# Designing a minibinder against bacterial nicotinamidase

The surface this binder covers on bacterial nicotinamidase is a patch of helices and loops, where leucine and phenylalanine side chains lie beside a group of acidic residues. The binder, 65 residues long, rests two helices against it.

Target sequence: MNQAGKSDRAKRALLIVDVQNDFCQGGALGVKDGDNVVPVINSIIDKFDIVISSQDWHPEESIHFRKWPPHCIAGTHGADFHPGLKSDKISLKLRKGTDNVDDGYSAFEATNVSLAGFLQENEISTLYICGLTTDYCVKTTALDAVNLGFHTYVITDAIKPVNVRPGDDKRALDEMYLNGCILVESDHLPA

Starting binder: VIDVRTIDEALRAMIFFLQRRLSRDSSSSLGESTRSAIRRILRILLRMLRALRKIARENGIHFHQ

Folding the sequences together gives this model.
């Protein structure tokens, strides 16, 4: 709700989850149409006060790979951002999954910078989430955000799922919605 | 008597307290092994909070955000 006469608005942040080569076409864990998030993200990236990204940044040998094919191995092309992403606009790049542990599904688990601490220090209370994948890292990040008290939006035309099981994307969106996330499309962002 | 909402508040308070300890302004006073331990504790607390919220929702308990 807008306040009459307020000269200062709350900062809003875009969080771009794991838009990395290995999650896109030709990647080790490439998801259907994963690349298609890139033009949508690029079209809105300048509308945010702060742009944050996360990257899976796994060690070459990780217990995480008992569940998933090896992917986003630190320092490899697979771990790099998709080349079409306007990565020069990103002011904070989070790295997650950096240990030999099955974790790092949430950007809030980043090991190089504390995301929750950064958001609190910068008085950011509103977070818009996009990227890869709807049913894993986007969901887990969005749930952490709303559970920690952030006003949390998920940009539904800028996410794509793995869908290991058919309908995993719908179940993930339902879970995010039921837990207080606000689902929006890129052309209907609140003012 | 401790209820789900009290546990939820405690978890969130611990998460933000530890986040503050890791903040840029205070990070120079901590050794890397201590910072690593705090990060591991934070990841555990986040998993606990997710589990708490999932169980609460499945039992008809809702939290205001």
């Amino acid at each position: 709700m807008n306040q009459a006469g307020k000269s200062d608005r709350a900062k809003r942040a875009l969080l771009i989850v794991d838009v990395q080569n290995d999650f896109c076409q030709g990647g080790a864990l490439g998801v259907k149409d994963g690349d298609n998030v890139v033009p949508v993200i690029n079209s809105i990236i300048d509308k945010f006060d702060i742009v944050i990204s996360s990257q899976d940044w796994h060690p070459e040998e990780s217990i995480h790979f008992r569940k998933w094919p090896p992917h986003c191995i630190a320092g490899t092309h697979g771990a790099d951002f998709h080349p079409g992403l306007k990565s020069d606009k990103i002011s904070l790049k989070l790295r997650k999954g950096t240990d030999n542990v099955d974790d790092g599904y949430s950007a809030f688990e980043a090991t190089n910078v504390s995301l929750a601490g950064f958001l609190q220090e910068n008085e950011i209370s509103t977070l818009y989430i996009c990227g890869l994948t709807t049913d894993y890292c986007v969901k887990t990040t969005a749930l952490d955000a709303v559970n920690l008290g952030f006003h949390t939006y998920v940009i539904t035309d800028a996410i794509k799922p793995v869908n290991v099981r058919p309908g995993d994307d719908k179940r993930a969106l339902d879970e995010m919605y039921l837990n207080g996330c606000i689902l929006v499309e890129s052309d209907h962002l609140p003012a | 008597v401790i209820d789900v909402r009290t546990i939820d508040e405690a978890l969130r308070a611990m998460i933000f307290f530890l986040q503050r300890r890791l903040s840029r302004d205070s990070s120079s006073s901590l050794g890397e092994s201590t910072r690593s331990a705090i990060r591991r504790i934070l990841r555990i607390l986040l998993r606990m909070l997710r589990a708490l919220r999932k169980i609460a929702r499945e039992n008809g308990i809702h939290f205001h955000q």

All structures and binding effects here are computed, not measured. Each step mutates the template, meaning the best design so far. Residues mentioned with numbers up to 65 are the binder's, and higher numbers are the target's.

## The middle of helix 2 and its surroundings

Step 1 combines Arg12Trp, Leu46Arg and Arg50Ala. On helix 1, Arg12 grazes the target's Asn147 and Leu148. On helix 2, Leu46 rests against Phe108 and Asp144, while Arg50 forms salt bridges with Glu109 and Asp144 and touches Thr140. The takeaway is that predicted binding deteriorates sharply. The variant has no reliable placement on the target. Putting a charge against Phe108 while removing the salt bridges could explain this, though the mutations cannot be judged separately.

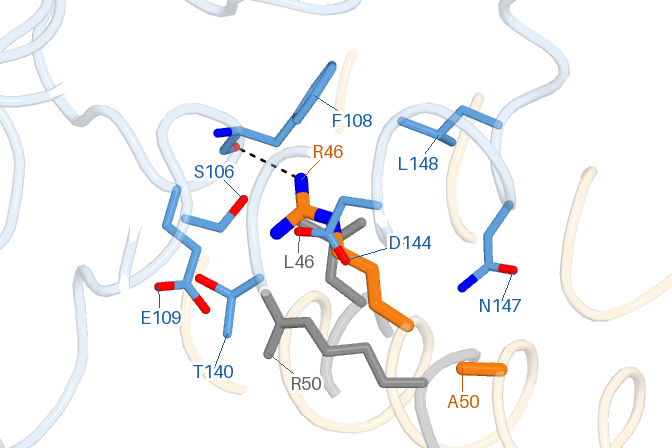
Leu46Arg and Arg50Ala near target Phe108, Glu109 and Asp144, with old side chains gray, new ones orange and target residues blue. Only one of the repeated predictions is pictured each time, with dashes for its possible hydrogen bonds; the text goes by what most predictions agree on, which may be fewer bonds.

Step 2 pairs Leu46Lys, at the contact with target Phe108 and Asp144, with Gln65Met, where the terminal glutamine brushes Val146. This variant is expected to bind far less strongly, and its position is uncertain. Lysine might seem a good partner for Asp144, but the neighboring aromatic ring probably favors a nonpolar side chain.

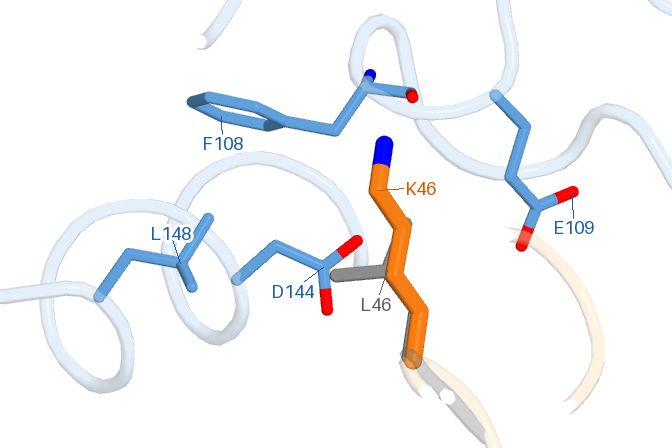
Leu46Lys overlaid on the template's pose, beside target Phe108, Glu109 and Asp144.

Step 3 makes Arg20Gln, at a light helix 1 contact with target Gln120, and Arg50Asp, at the bridges to Glu109 and Asp144. The resulting binder is predicted to underperform the template. Gln20 keeps the light contact, but the binder shifts, Asp50 lands near the target's like-charged Glu175, and Arg43 loses its bridge to Asp103. Reversing a charge over an acidic surface is the likely problem.

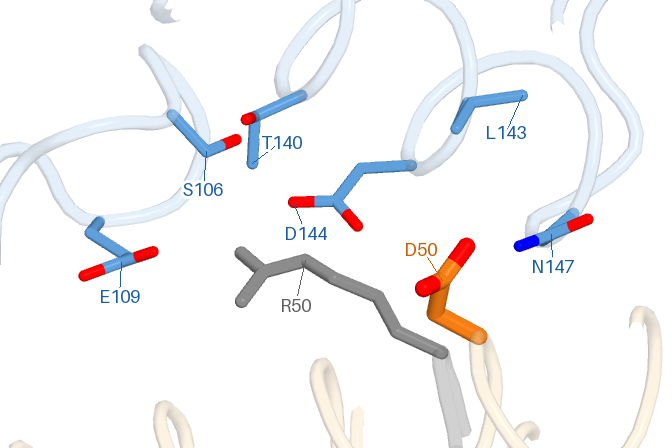
Arg50Asp with target Glu109, Thr140 and Asp144.

Step 4 brings Arg24Gly and Leu49Asn. Arg24, in a loop, just reaches target Glu121, and Leu49 on helix 2 leans on Asn147. Here, computed binding deteriorates. Gly24 has no lasting contact, and Asn49 only skims Asn147 and Leu148. Thinner packing, the lost charge near Glu121 or a more flexible loop could each contribute.

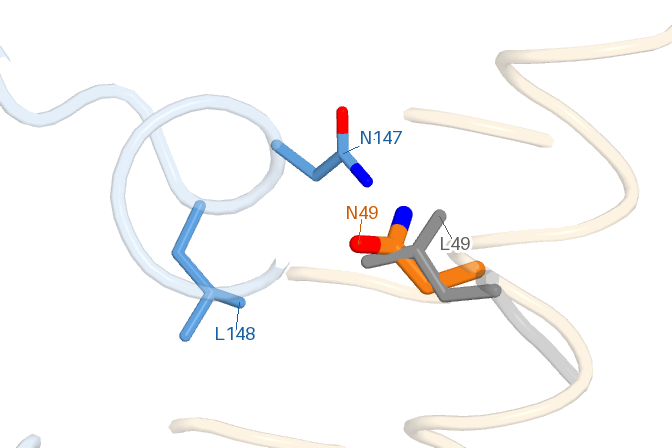
Leu49Asn beside target Asn147 and Leu148.

Step 5 combines Phe16Ile, Ser23Lys and Arg50Gln. Phe16 on helix 1 nestles against target Gln120, Leu148 and Phe150, loop residue Ser23 grazes Glu121, and Arg50 bridges Glu109 and Asp144. The variant is modelled to bind less strongly.

Ile16 makes no steady contact, and Lys23 still only grazes Glu121. Gln50 touches Leu143 and hydrogen-bonds to Asp144 and the Thr140 backbone. The binder's Arg47 takes over the bridges to Glu109 and Asp144, while Arg53 loses its hydrogen bond to the Asn147 backbone. The new polar contacts apparently cannot offset the losses, which include the aromatic ring's broad packing.

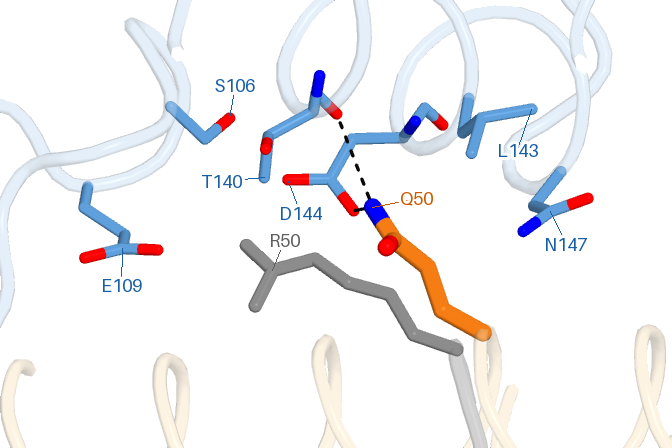
Arg50Gln among target Glu109, Thr140, Leu143 and Asp144.

Step 6 joins Arg50Gln with Leu46Ile, altering both the salt bridges and the adjacent packing on target Phe108 and Asp144. This binder is predicted to fall far below the template, and no dependable complex emerges. Since Gln50 still allows a defined interface in step 5, suspicion falls partly on isoleucine, which branches closer to the backbone than leucine. The accompanying mutations differ, however, so the comparison is loose.

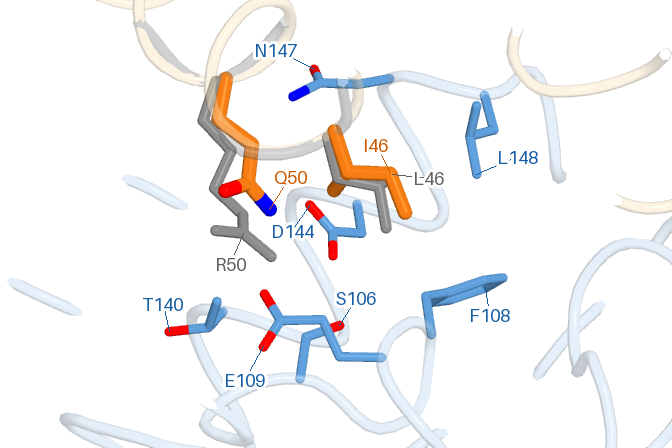
Arg50Gln and Leu46Ile superimposed on the template's pose, near target Phe108, Glu109 and Asp144.

Step 7 tries Arg24Trp and Leu49Met, replacing the arginine that brushes target Glu121 and the leucine against Asn147. The upshot is weaker predicted binding. Trp24 finds no stable partner, although Met49 lies against both Asn147 and Leu148. That wider contact does not explain the decline. As in step 4, the cost could come from losing either original residue.

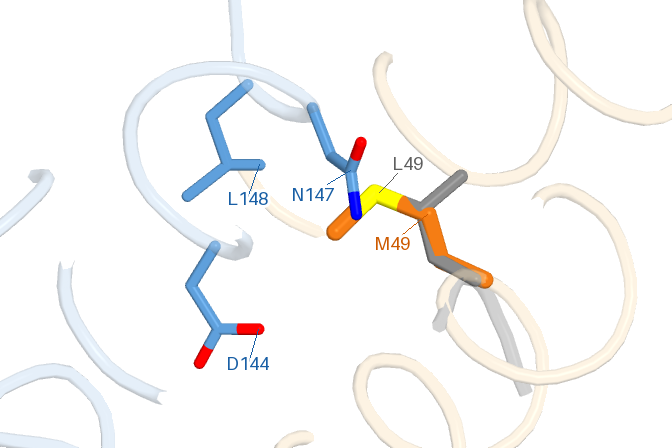
Leu49Met with target Asp144, Asn147 and Leu148.

## Where helix 2 meets the target's loops

Step 8 introduces Ser27Arg and Arg43His. Ser27 sits in a loop with no regular target contact. Arg43 on helix 2 forms salt bridges with target Asp99 and Asp103 and lies against Glu109. The variant is predicted to bind more strongly, and it becomes the template.

His43 hydrogen-bonds to Asp103 and the Glu109 backbone while still resting on Glu109. Arg27 has no steady partner. The compact histidine may fit these loops well, or Arg27 may attract the acidic surface from a distance, but neither is tested alone.

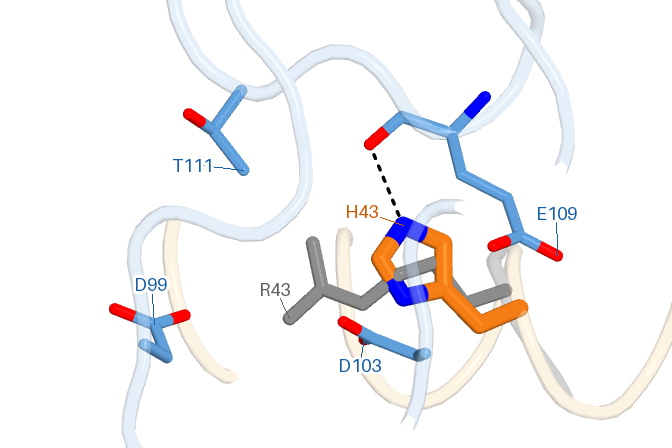
Arg43His among target Asp99, Asp103 and Glu109.

Step 9 makes Arg20Ser and Arg39Met. Arg20 lightly touches target Gln120, and Arg39 on helix 2 sits against Thr111. In the prediction, this binder underperforms the new template. Ser20 still skims Gln120, and Met39 contacts Ser114 instead of Thr111. His43 loses its hydrogen bonds and Phe16 loses Gln120, suggesting that small changes here unsettle contacts on both helices.

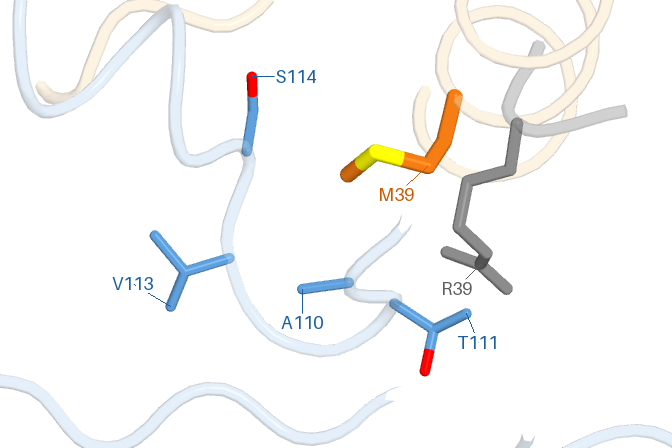
Arg39Met near target Thr111 and Ser114.

## Helix 1 and the contacts around target Asn147

Step 10 combines Ile15Leu, Phe16Asp and Arg53Leu. Ile15 rests on target Leu148, and Phe16 now spans Ala116, Gln120, Leu148 and Phe150. Arg53 on helix 2 lies along Asn147 and hydrogen-bonds to its backbone. The result is a steep drop in predicted binding, with no trustworthy placement. Aspartate against a largely nonpolar patch is probably costly, and leucine cannot replace Arg53's hydrogen bond.

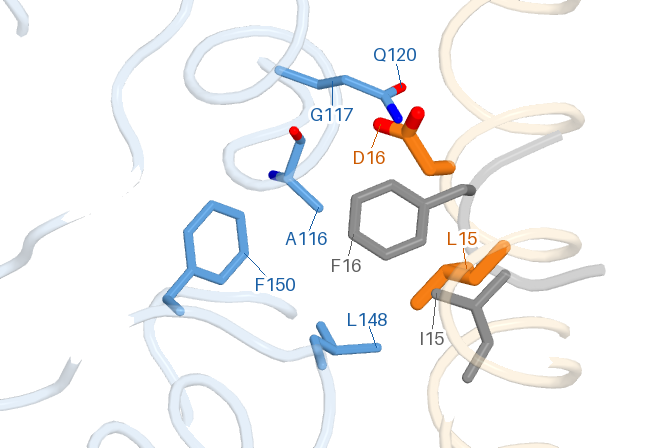
Phe16Asp and Ile15Leu laid onto the template's pose, with target Gln120, Leu148 and Phe150.

Step 11 pairs Gln19Met with Arg53Ala. Gln19 on helix 1 touches target Ser114 and Ala116 and hydrogen-bonds to the Ala116 backbone, while Arg53 holds Asn147. The variant is expected to bind much less strongly. Met19 keeps only the packing against Ala116, and Ala53 hardly reaches Asn147. The bond from His43 to Asp103 also goes, as do the contacts of Arg50 with Thr140 and Arg57 with Leu178. Losing polar anchors on both helices may loosen the whole interface.

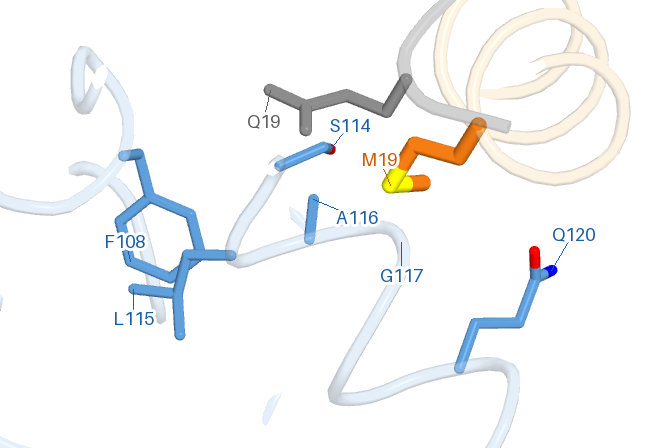
Gln19Met beside target Ser114, Ala116 and Gly117.

Step 12 makes Gln19Gly, His43Arg and Met48Ala. Gln19 contacts target Ser114 and Ala116, His43 bonds to Asp103 and the Glu109 backbone, and Met48 on helix 2 has no consistent partner. This binder is predicted to outbind the template, so all three mutations carry forward.

Gly19 only brushes Ser114 and Gly117, and Arg43 regains its bridges to Asp99 and Asp103. Arg20 settles against Gln120 and Glu121, and Leu46 reaches Glu109, although Arg50 leaves Thr140 and Arg57 leaves Leu178. Removing the side chain at position 19 may let helix 1 sit closer, which methionine would not allow. The restored bridges could matter too.

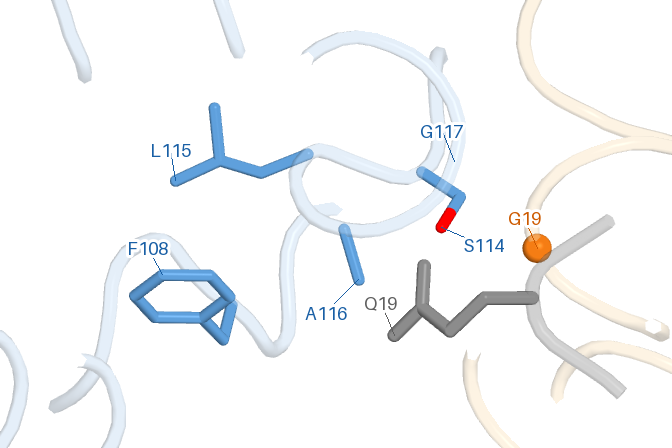
Gln19Gly with target Ser114, Ala116 and Gly117.

Step 13 replaces three arginines through Arg24Asn, Arg39Asp and Arg53Lys. In this template they contact target Glu121, Thr111 and Asn147, respectively. The takeaway is that computed binding holds about steady, and the template stays. Asn24 grazes Asn112 and Val113, Asp39 remains against Thr111, and Lys53 lies on Asn147 without the backbone hydrogen bond. The binder's Arg35 gains a bond to the Asn112 backbone, and Arg43 adds contact with Glu109. Lysine's long, positive side chain may stand in for arginine, or the gains may mask a loss.

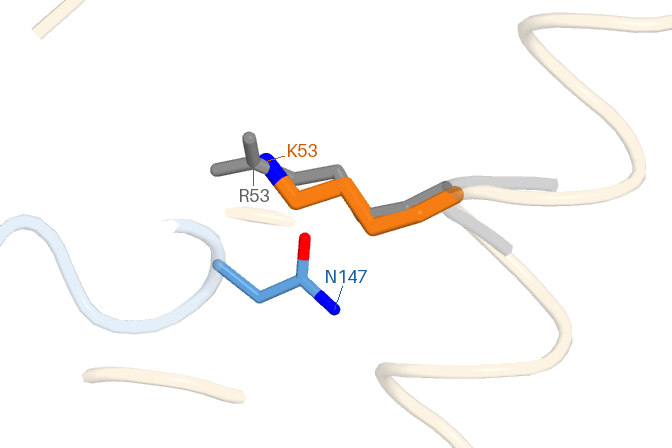
Arg53Lys beside target Asn147.

Step 14 couples Arg53Phe, at the contact with target Asn147, with His64Asn in the tail, where histidine has no steady partner. The variant is predicted to bind far less strongly and cannot be placed with confidence. A rigid phenyl ring offers neither charge nor a hydrogen bond, so it may suit this polar spot poorly.

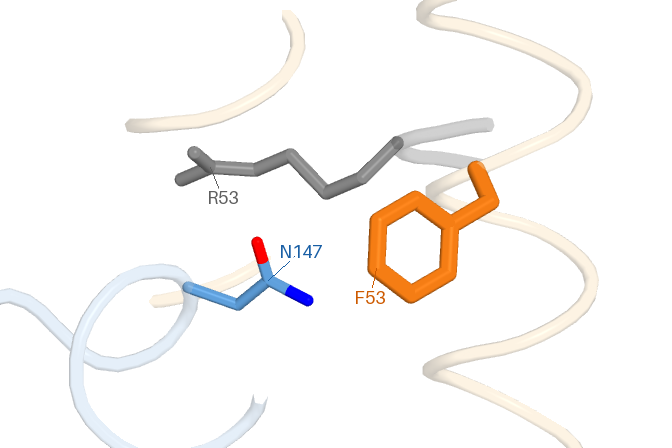
Arg53Phe overlaid on the template's pose at target Asn147.

Step 15 again changes the Asn147 contact through Arg53Phe, now with Val1Met, whose original valine makes no lasting target contact. This binder is computed to trail the template by a wide margin, and its position is unresolved. Similar outcomes with different companions, both off the interface, point to Phe53 as the likely cause.

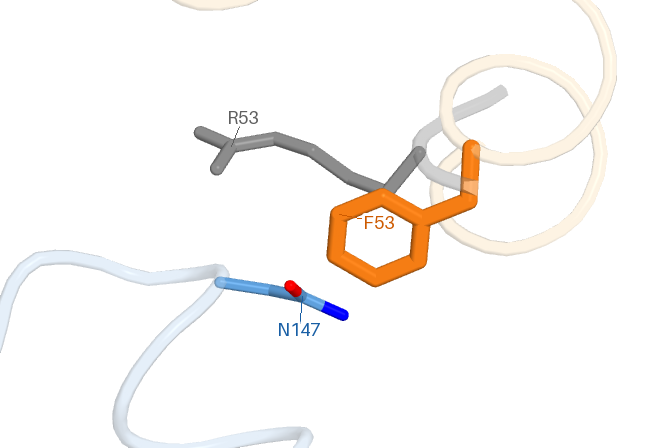
Arg53Phe and target Asn147, with this variant superimposed on the template's pose.

Step 16 makes Arg12Ile and Arg53Gly. Arg12 now rests on target Leu148, next to the Asn147 held by Arg53. The outcome is a large loss of predicted binding, leaving no reliable contacts to inspect. Glycine removes the side chain that reaches Asn147 and may destabilize helix 2, though Ile12 could share the responsibility.

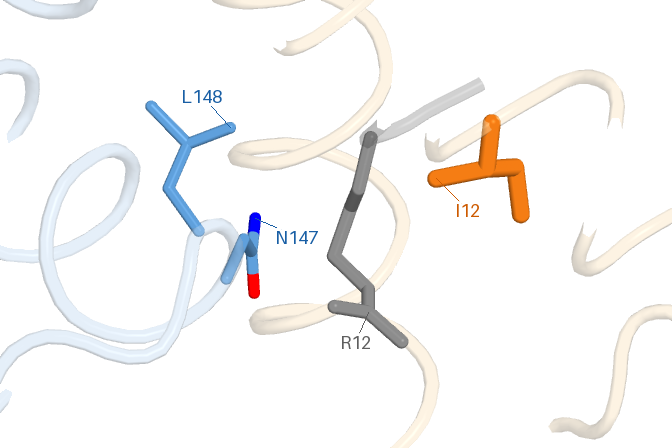
Arg12Ile laid onto the template's pose, near target Asn147 and Leu148.

## The interface as a whole

The best design overall comes from step 12: VIDVRTIDEALRAMIFFLGRRLSRDSRSSLGESTRSAIRRILRILLRALRALRKIARENGIHFHQ

It is predicted to bind far better than the starting binder and differs from it by Gln19Gly, Ser27Arg and Met48Ala, position 43 having returned to arginine. None of the new residues makes substantial target contact, so their combined benefit is probably indirect.

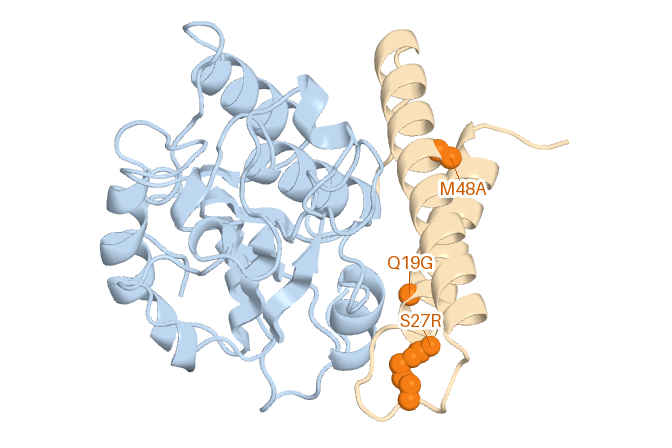
The final complex, with the target pale blue, the binder pale orange and the side chains that differ from the start as orange spheres.

On helix 1, the predictions favor nonpolar packing around the target's Leu148, with Ile15 beside an aromatic Phe16 that also reaches Ala116, Gln120 and Phe150. Arg12 adds to the cover over Leu148. A minimal residue at position 19 accompanies closer contact of Arg20, Ser23 and Arg24 with target Glu121, including a hydrogen bond from the serine.

On helix 2, they favor positive charge facing the target's acids, with Arg50 at Glu109 and Asp144, and Arg43 at Asp99 and Asp103, although histidine also appears workable at 43. Leucine suits position 46 against Phe108 and position 49 against Asn147 and Leu148. Position 53 appears to need a long, positive side chain along Asn147, either arginine or possibly lysine. Arg47 and Arg57 add hydrogen bonds to the Asp102 backbone and Asn179, respectively.

Because every step changes several residues, the warnings are inferences too. The predictions argue against losing the ring at 16, putting charge or beta branching at 46, neutralizing or reversing the charge at 50, and placing a tiny or purely hydrophobic residue at 53.